Nanobody replacements at a helical surface of FlhD

The site on the flagellar transcriptional regulator FlhD posed a problem of mixed chemistry. Its helices presented leucine, valine and alanine beside glutamate, serine and asparagine, so a binder had to cover nonpolar surface while accommodating polar neighbours. Every structure and binding effect described here came from computation, and none was measured.

Target sequence: MSATSEMLAEINEVNLSYLLLAQRLLREDKAMGMFRMGISEELADVLANLTLAQTVKLAASNQMLCRFRFDDHALLSSLADKGRSSAVSHAHSAILMAGQPVESLR

Starting nanobody: EVQLVESGGGLVQAGGSLRLSCVASGITSPLKNMAWYRQPPGNERDWVATIFSRRILYADSVKGRFTVSRDNAKNTLYLQMNSLEPEDTATYYCWDFVKKIWGQGTLVTVSS

Predicted structure:
Amino acid sequence: MSATSEMLAEINEVNLSYLLLAQRLLREDKAMGMFRMGISEELADVLANLTLAQTVKLAASNQMLCRFRFDDHALLSSLADKGRSSAVSHAHSAILMAGQPVESLR
Amino acid sequence: EVQLVESGGGLVQAGGSLRLSCVASGITSPLKNMAWYRQPPGNERDWVATIFSRRILYADSVKGRFTVSRDNAKNTLYLQMNSLEPEDTATYYCWDFVKKIWGQGTLVTVSS
């Protein structure tokens, strides 16, 4: 059995941890959980109401359920290449981490 | 071909204990993300317990009475069932989440 099987098992583990944390955040404070997860209210309602059996089944997906929050490759590349010398790049990163939509960075 | 084979089922009186085993046969990698399910007579399969690398989870109905464990050296999954109740009567199956295969099942009958 191969590294592929090991990777799938690791994906499942991350998915499970993600779903359990998401559910806890949303049940404790829905608005804050939505903010921290970067998800819509519709998705938050679904996640908060999953049974444990459903959570485990969903976690066993072959794909990561969480996705990278940023779509703007230019900002991410700026962090990688110029983070040592650019306060502007750090400010853009802080704005993205706070959950503001990229288009609102004008 | 990889197959999962459960064993250890049988007839036991309420309050008793059983330990189920699920052994992977054939040429296979170590067991990873595994679960126990059970199918009561005339009903659908219900989730019982899951063991991942870092997490072990139980259905509320069995929490505190059942314990899942794994022996990687023997490539074997276990389910220790204590304080058995008639409602625990079912065919018990192991499930491999990575390989997407079921075992053939082992019958547990709990009598009053």

Numbering ran sequentially along each chain, without an antibody numbering scheme. All replacements were in the nanobody, and each mutant was made from and compared with the incumbent, the best design up to that point.

The mutant carrying p.Ser53Met in CDR2 and p.Phe97Trp in CDR3 underperformed the starting design in silico. Met53 packed on target Ala9 and Glu13, giving up serine's backbone hydrogen bond to Glu13, while Trp97 added target Lys57 to its Val56 and Ala60 contacts. The binder's Arg54 also lost its backbone bond to Glu13. The added bulk may have disturbed the fit.

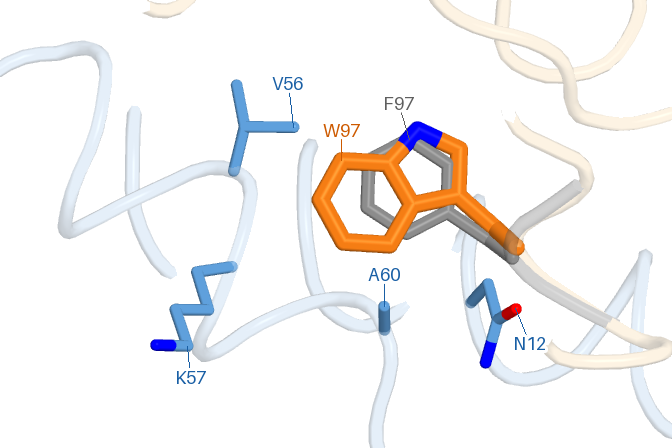
Close-up of p.Phe97Trp with target Asn12, Val56, Lys57 and Ala60, showing the old side chain in gray, the new in orange and the target residues in blue. The close-ups each come from a single predicted structure, whose polar contacts are dashed; some don't hold up in repeat predictions, and the text doesn't count them.

With p.Phe52Ser in CDR2, computed binding stayed about level. The ring had packed on target Asn12, Glu13 and Leu16, whereas serine hydrogen-bonded to Glu13, and the binder's Arg54 lost its salt bridge there. New polar contacts may have offset the losses.

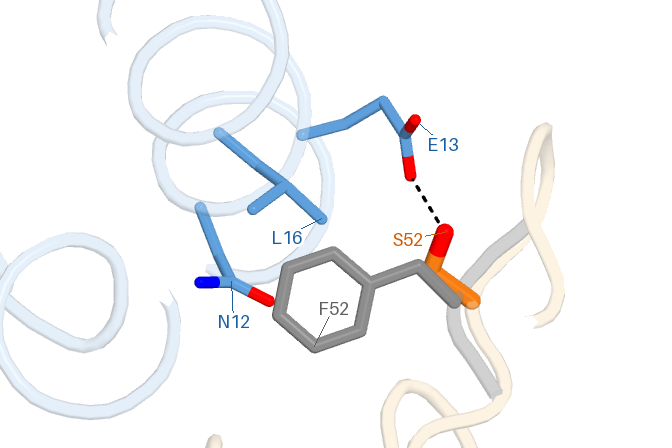
p.Phe52Ser with target Asn12, Glu13 and Leu16.

Pairing p.Lys32Tyr in CDR1 with p.Val98Phe in CDR3 made little predicted difference. Position 32 shifted from target Ala9 to Ser5 and Glu6, and Phe98 added target Leu8 to valine's Ser5 and Ala9 contacts. However, the binder's Asn33 lost its hydrogen bonds to target Asn12 and the Ala9 backbone, possibly cancelling the extra packing.

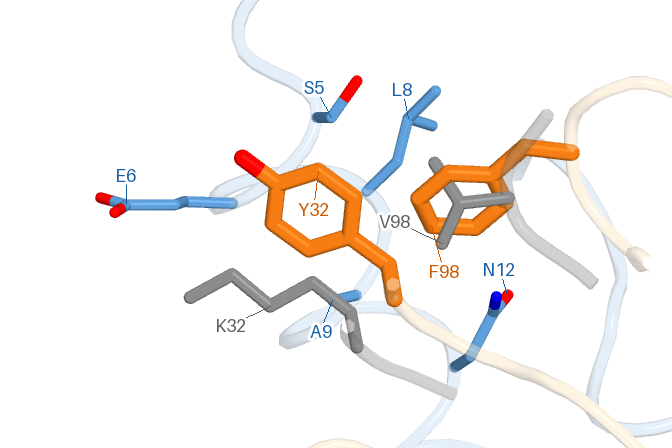
p.Val98Phe and p.Lys32Tyr with target Ser5, Glu6, Leu8, Ala9 and Asn12.

On its own, p.Val98Leu was predicted to boost binding, and this mutant became the incumbent. Leucine traded target Ser5 for Leu8 and kept Ala9. Its longer nonpolar reach, with the binder's Asn33 bonds intact, probably outweighed the loss of a hydrogen bond from binder Lys100 to the target's Ala60 backbone.

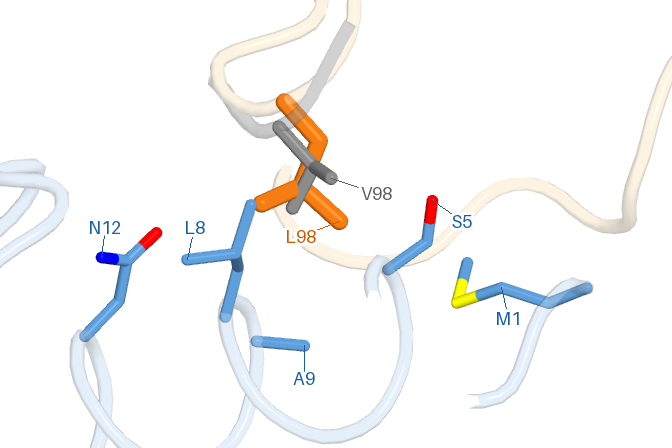
p.Val98Leu with target Met1, Ser5, Leu8, Ala9 and Asn12.

Computed binding went down sharply with p.Ser29Asp in CDR1 plus p.Thr50Ile and p.Leu57Ile in CDR2. In the incumbent, Ser29 had no consistent partner, Thr50 lay against target Val56, and Leu57 covered target Leu16 and Leu20. The mutant could not be placed reliably on the target, so its contacts offered no explanation.

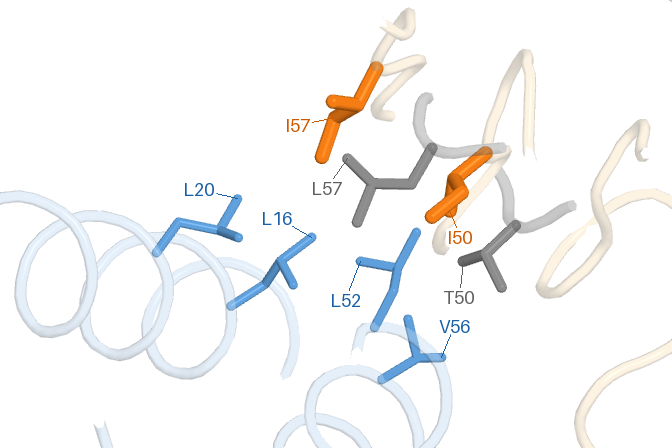
p.Leu57Ile and p.Thr50Ile with target Leu16, Leu20, Leu52 and Val56.

The single replacement p.Leu57Thr was predicted to diminish binding greatly. No trustworthy binding geometry emerged, but a shorter side chain bearing a hydroxyl was plausibly a poor substitute for leucine against target Leu16 and Leu20.

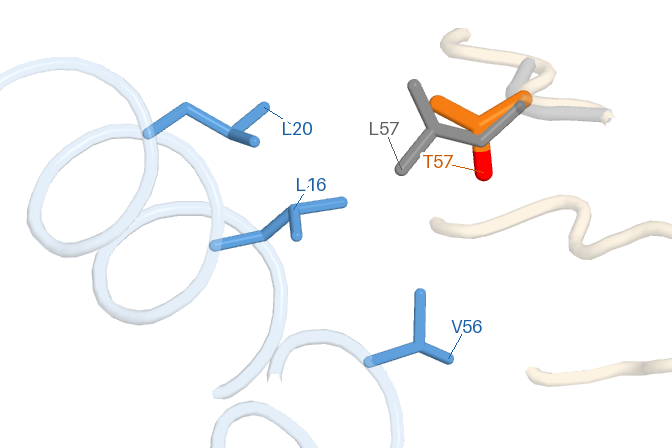
p.Leu57Thr laid onto the earlier design's pose, with target Leu16, Leu20 and Val56.

Combining p.Thr50Ile with p.Tyr58Leu, also in CDR2, gave a mutant that underperformed heavily in silico. Thr50 had packed on target Val56, while Tyr58 only grazed target Leu52. The new arrangement was too uncertain to interpret. Ile50 had now appeared in two large losses, although never alone.

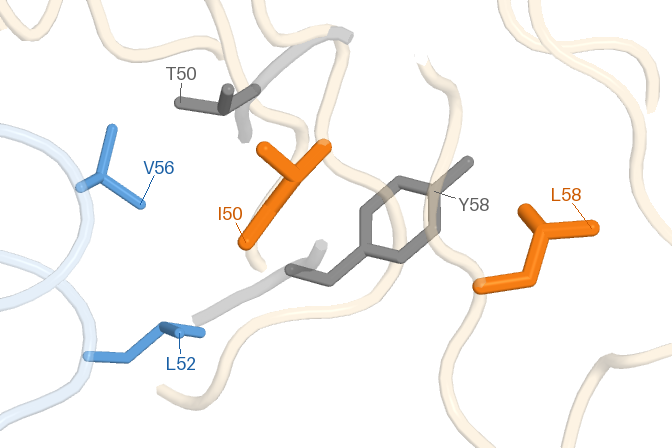
p.Thr50Ile and p.Tyr58Leu with target Leu52 and Val56.

The mutant with p.Lys32Tyr, p.Phe52Met and, in CDR2, p.Arg55Ile outperformed the incumbent in silico and replaced it. Tyr32 gave up lysine's salt bridge to target Glu6 and packed on Glu6 and Ala9. Met52 preserved the ring's contacts. Arg55 had touched target Leu16 and Leu20 and hydrogen-bonded to Ser17, whereas Ile55 packed on Glu13, Leu16 and Ser17. Burying uncharged side chains may have cost less desolvation, but no replacement could be credited individually.

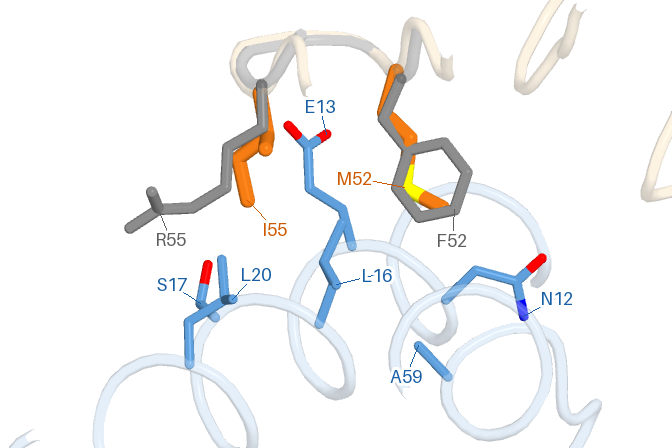
p.Arg55Ile and p.Phe52Met with target Asn12, Glu13, Leu16, Ser17, Leu20 and Ala59.

With p.Ser53Gly and p.Phe97Tyr, computed binding went up, and both were carried forward. Gly53 merely brushed target Glu13, to which binder positions 53 and 55 lost their backbone hydrogen bonds. Tyr97 kept target Ala60 but left Val56. Meanwhile, the binder's Met52 gained target Ala59 and Ala60. Glycine may have let CDR2 settle differently, though the contacts explained the gain only partly.

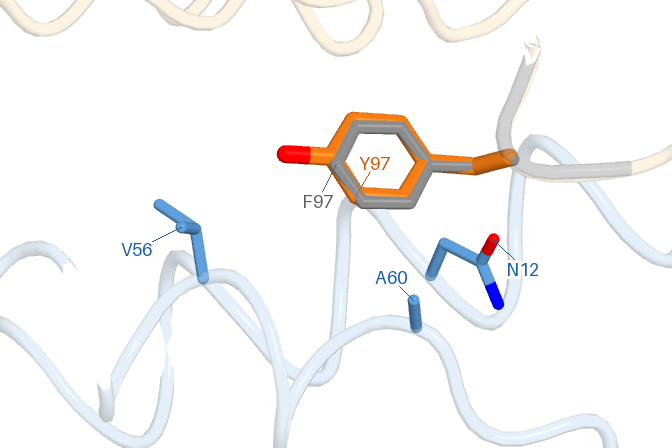
p.Phe97Tyr with target Asn12, Val56 and Ala60.

Together, p.Tyr32Ser and p.Leu57Val left predicted binding essentially unchanged, and neither was kept. Serine surrendered the ring's packing on target Ser5, Glu6 and Ala9, while position 57 moved from target Leu16 and Leu20 to Leu52. Valine resembles threonine in shape, so the contrast with Thr57 suggested that nonpolar character mattered, although the surrounding sequences differed.

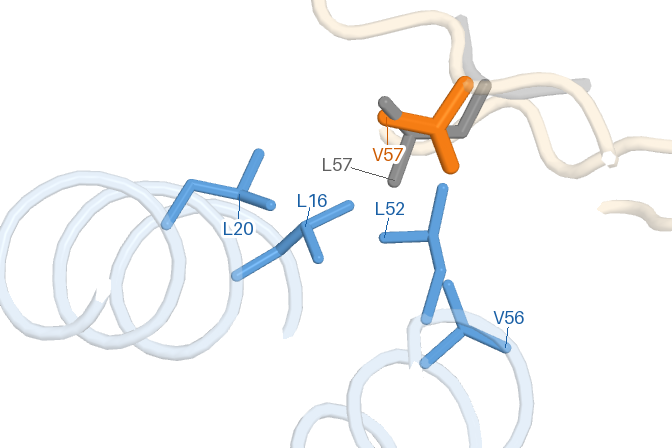
p.Leu57Val with target Leu16, Leu20, Leu52 and Val56.

The p.Ile55Leu mutant matched the incumbent in silico without displacing it. Both isomers packed on target Glu13, Leu16 and Ser17, suggesting that this position was indifferent to where the side chain branched.

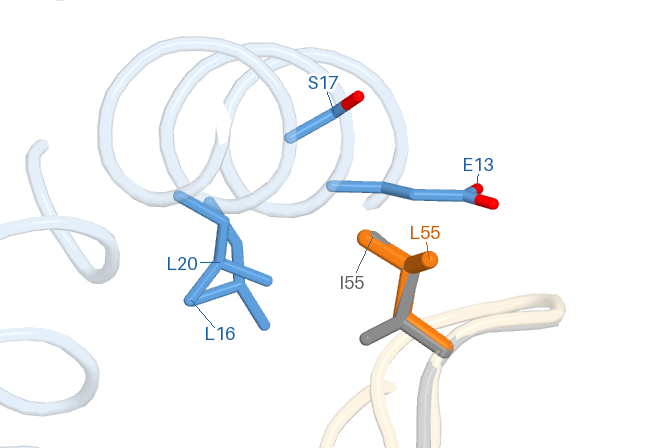
p.Ile55Leu with target Glu13, Leu16, Ser17 and Leu20.

In CDR3, p.Tyr97Gln with p.Leu98Tyr was predicted to diminish binding severely. Gln97 still touched target Ala60, but Tyr98 held only Ser5 and Leu8, losing Ala9. The binder's Asn33 lost its bond to the Ala9 backbone, and its Met52 came off Ala60. Removing one ring and adding another next door may have unsettled these neighbours.

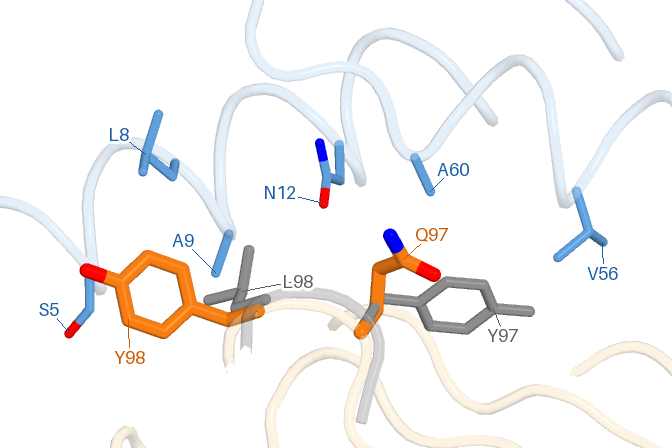
p.Leu98Tyr and p.Tyr97Gln with target Ser5, Leu8, Ala9, Asn12, Val56 and Ala60.

For p.Tyr97Ser with p.Leu98Pro, computed binding went down steeply. Ser97 scarcely reached target Ala60, and proline retained none of leucine's steady contacts with target Ser5, Leu8 and Ala9. Much of the CDR3 packing was gone, which probably accounted for the drop.

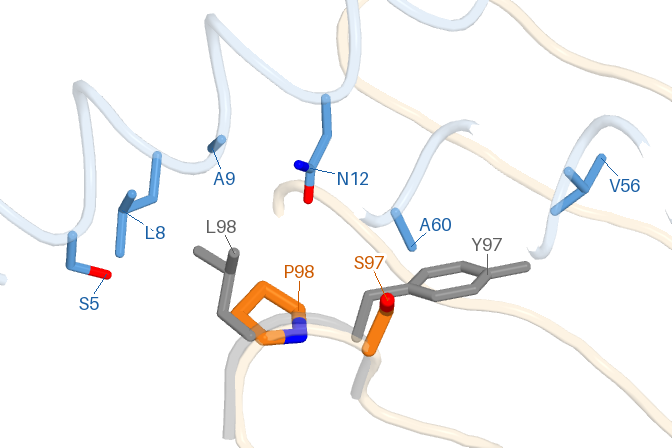
p.Leu98Pro and p.Tyr97Ser with target Ser5, Leu8, Ala9, Asn12, Val56 and Ala60.

Introducing p.Leu57Val alongside p.Tyr97Phe produced no clear change in computed binding, and the incumbent stood. Val57 again turned to target Leu52, while Phe97 added target Val56 to the Ala60 contact. The tyrosine hydroxyl thus appeared dispensable, at least in this combination.

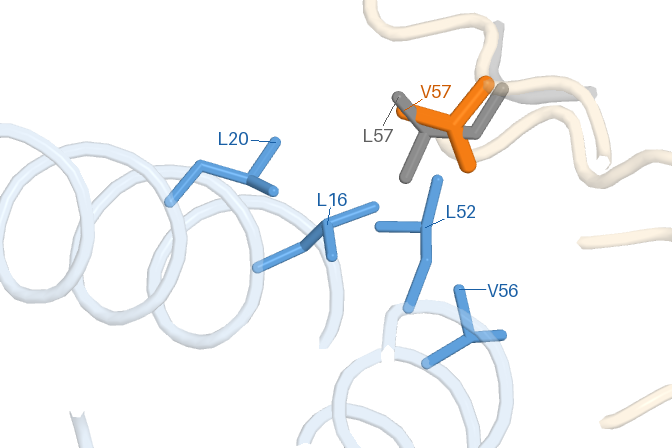
p.Leu57Val with target Leu16, Leu20, Leu52 and Val56.

A mutant bearing p.Tyr32Phe and p.Tyr97Ser underperformed in silico. Phe32 reproduced tyrosine's packing on target Ser5, Glu6 and Ala9, whereas Ser97 made only glancing contact with target Asn12 and Ala60. The missing ring at 97 was the likelier cause, though it was not tested alone.

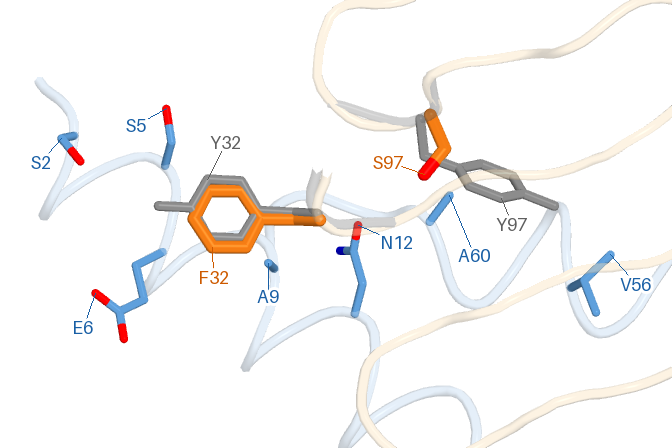
p.Tyr32Phe and p.Tyr97Ser with target Ser2, Ser5, Glu6, Ala9, Asn12, Val56 and Ala60.

The combination of p.Leu57Tyr and p.Leu98Ile was predicted to diminish binding substantially. Tyr57 kept target Leu20 but exchanged Leu16 for Leu52, and Ile98 touched the same residues as leucine. Since Val57 had left Leu16 without a penalty, that loss alone was an inadequate explanation. Bulk at 57 or altered branching at 98 may have contributed.

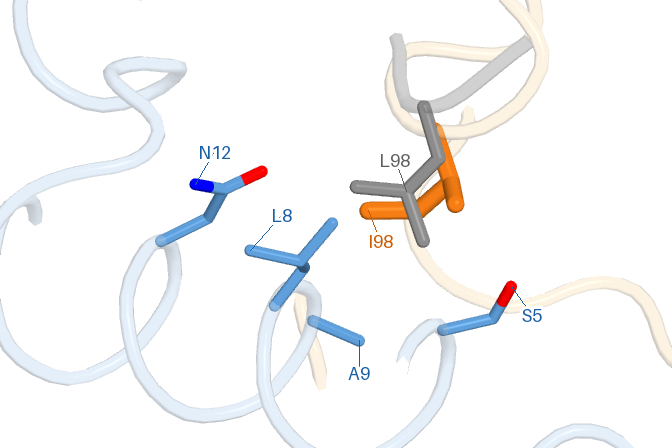
p.Leu98Ile with target Ser5, Leu8, Ala9 and Asn12.

With p.Leu57Ile and p.Tyr97Arg, the design underperformed by a wide margin in silico. Ile57 kept target Leu16 but swapped Leu20 for Val56, and Arg97 still touched target Ala60. The binder's Asn33 lost its hold on target Ala9, and its Leu98 came off Leu8. A charge beside nonpolar surface may have been disruptive, but Ile57 had also figured in an earlier loss.

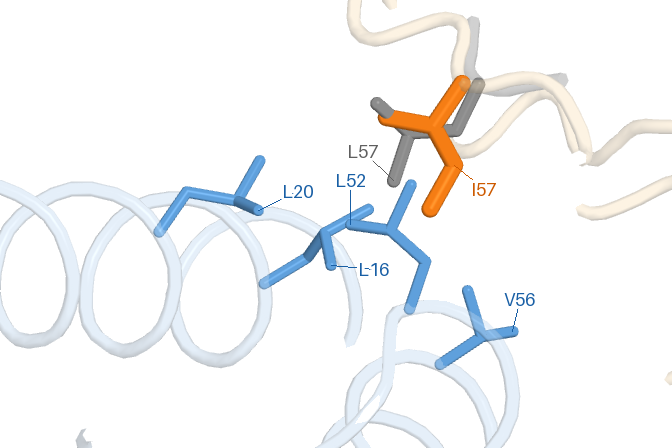
p.Leu57Ile with target Leu16, Leu20, Leu52 and Val56.

The best design overall carried p.Lys32Tyr, p.Phe52Met, p.Ser53Gly, p.Arg55Ile, p.Phe97Tyr and p.Val98Leu. It far outperformed the starting nanobody in silico, with a confidently modelled interface.

Final nanobody: EVQLVESGGGLVQAGGSLRLSCVASGITSPLYNMAWYRQPPGNERDWVATIMGRIILYADSVKGRFTVSRDNAKNTLYLQMNSLEPEDTATYYCWDYLKKIWGQGTLVTVSS

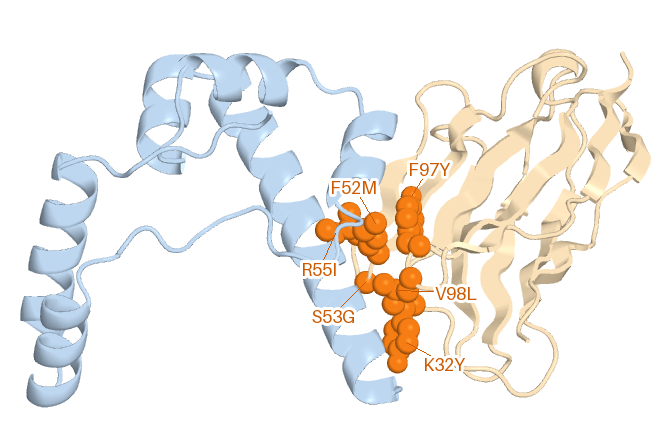
The whole final complex, with the target in pale blue, the binder in pale orange and side chains differing from the start as orange spheres.

For this target, the predictions favored largely uncharged packing around a few hydrogen bonds. In CDR3, they favored leucine at 98 against target Leu8 and Ala9, and tyrosine or phenylalanine at 97 over Ala60. In CDR2, they favored leucine or valine at 57 and isoleucine or leucine at 55 along the target's leucine-rich surface, with Met52 and Gly53 as part of improved combinations. Positions 32 and 52 each tolerated serine. The binder's Asn33 supplied hydrogen bonds to target Asn12 and the Ala9 backbone, and its Arg54 a backbone bond to Glu13. Its framework Trp47 covered target Leu52, Ala53 and Val56, with Thr50 also on Val56.

The clearest replacement to avoid was threonine at 57. On evidence from combined replacements only, the predictions also disfavored isoleucine at 50, isoleucine or tyrosine at 57, serine, glutamine, arginine or tryptophan at 97, and proline, tyrosine or isoleucine at 98.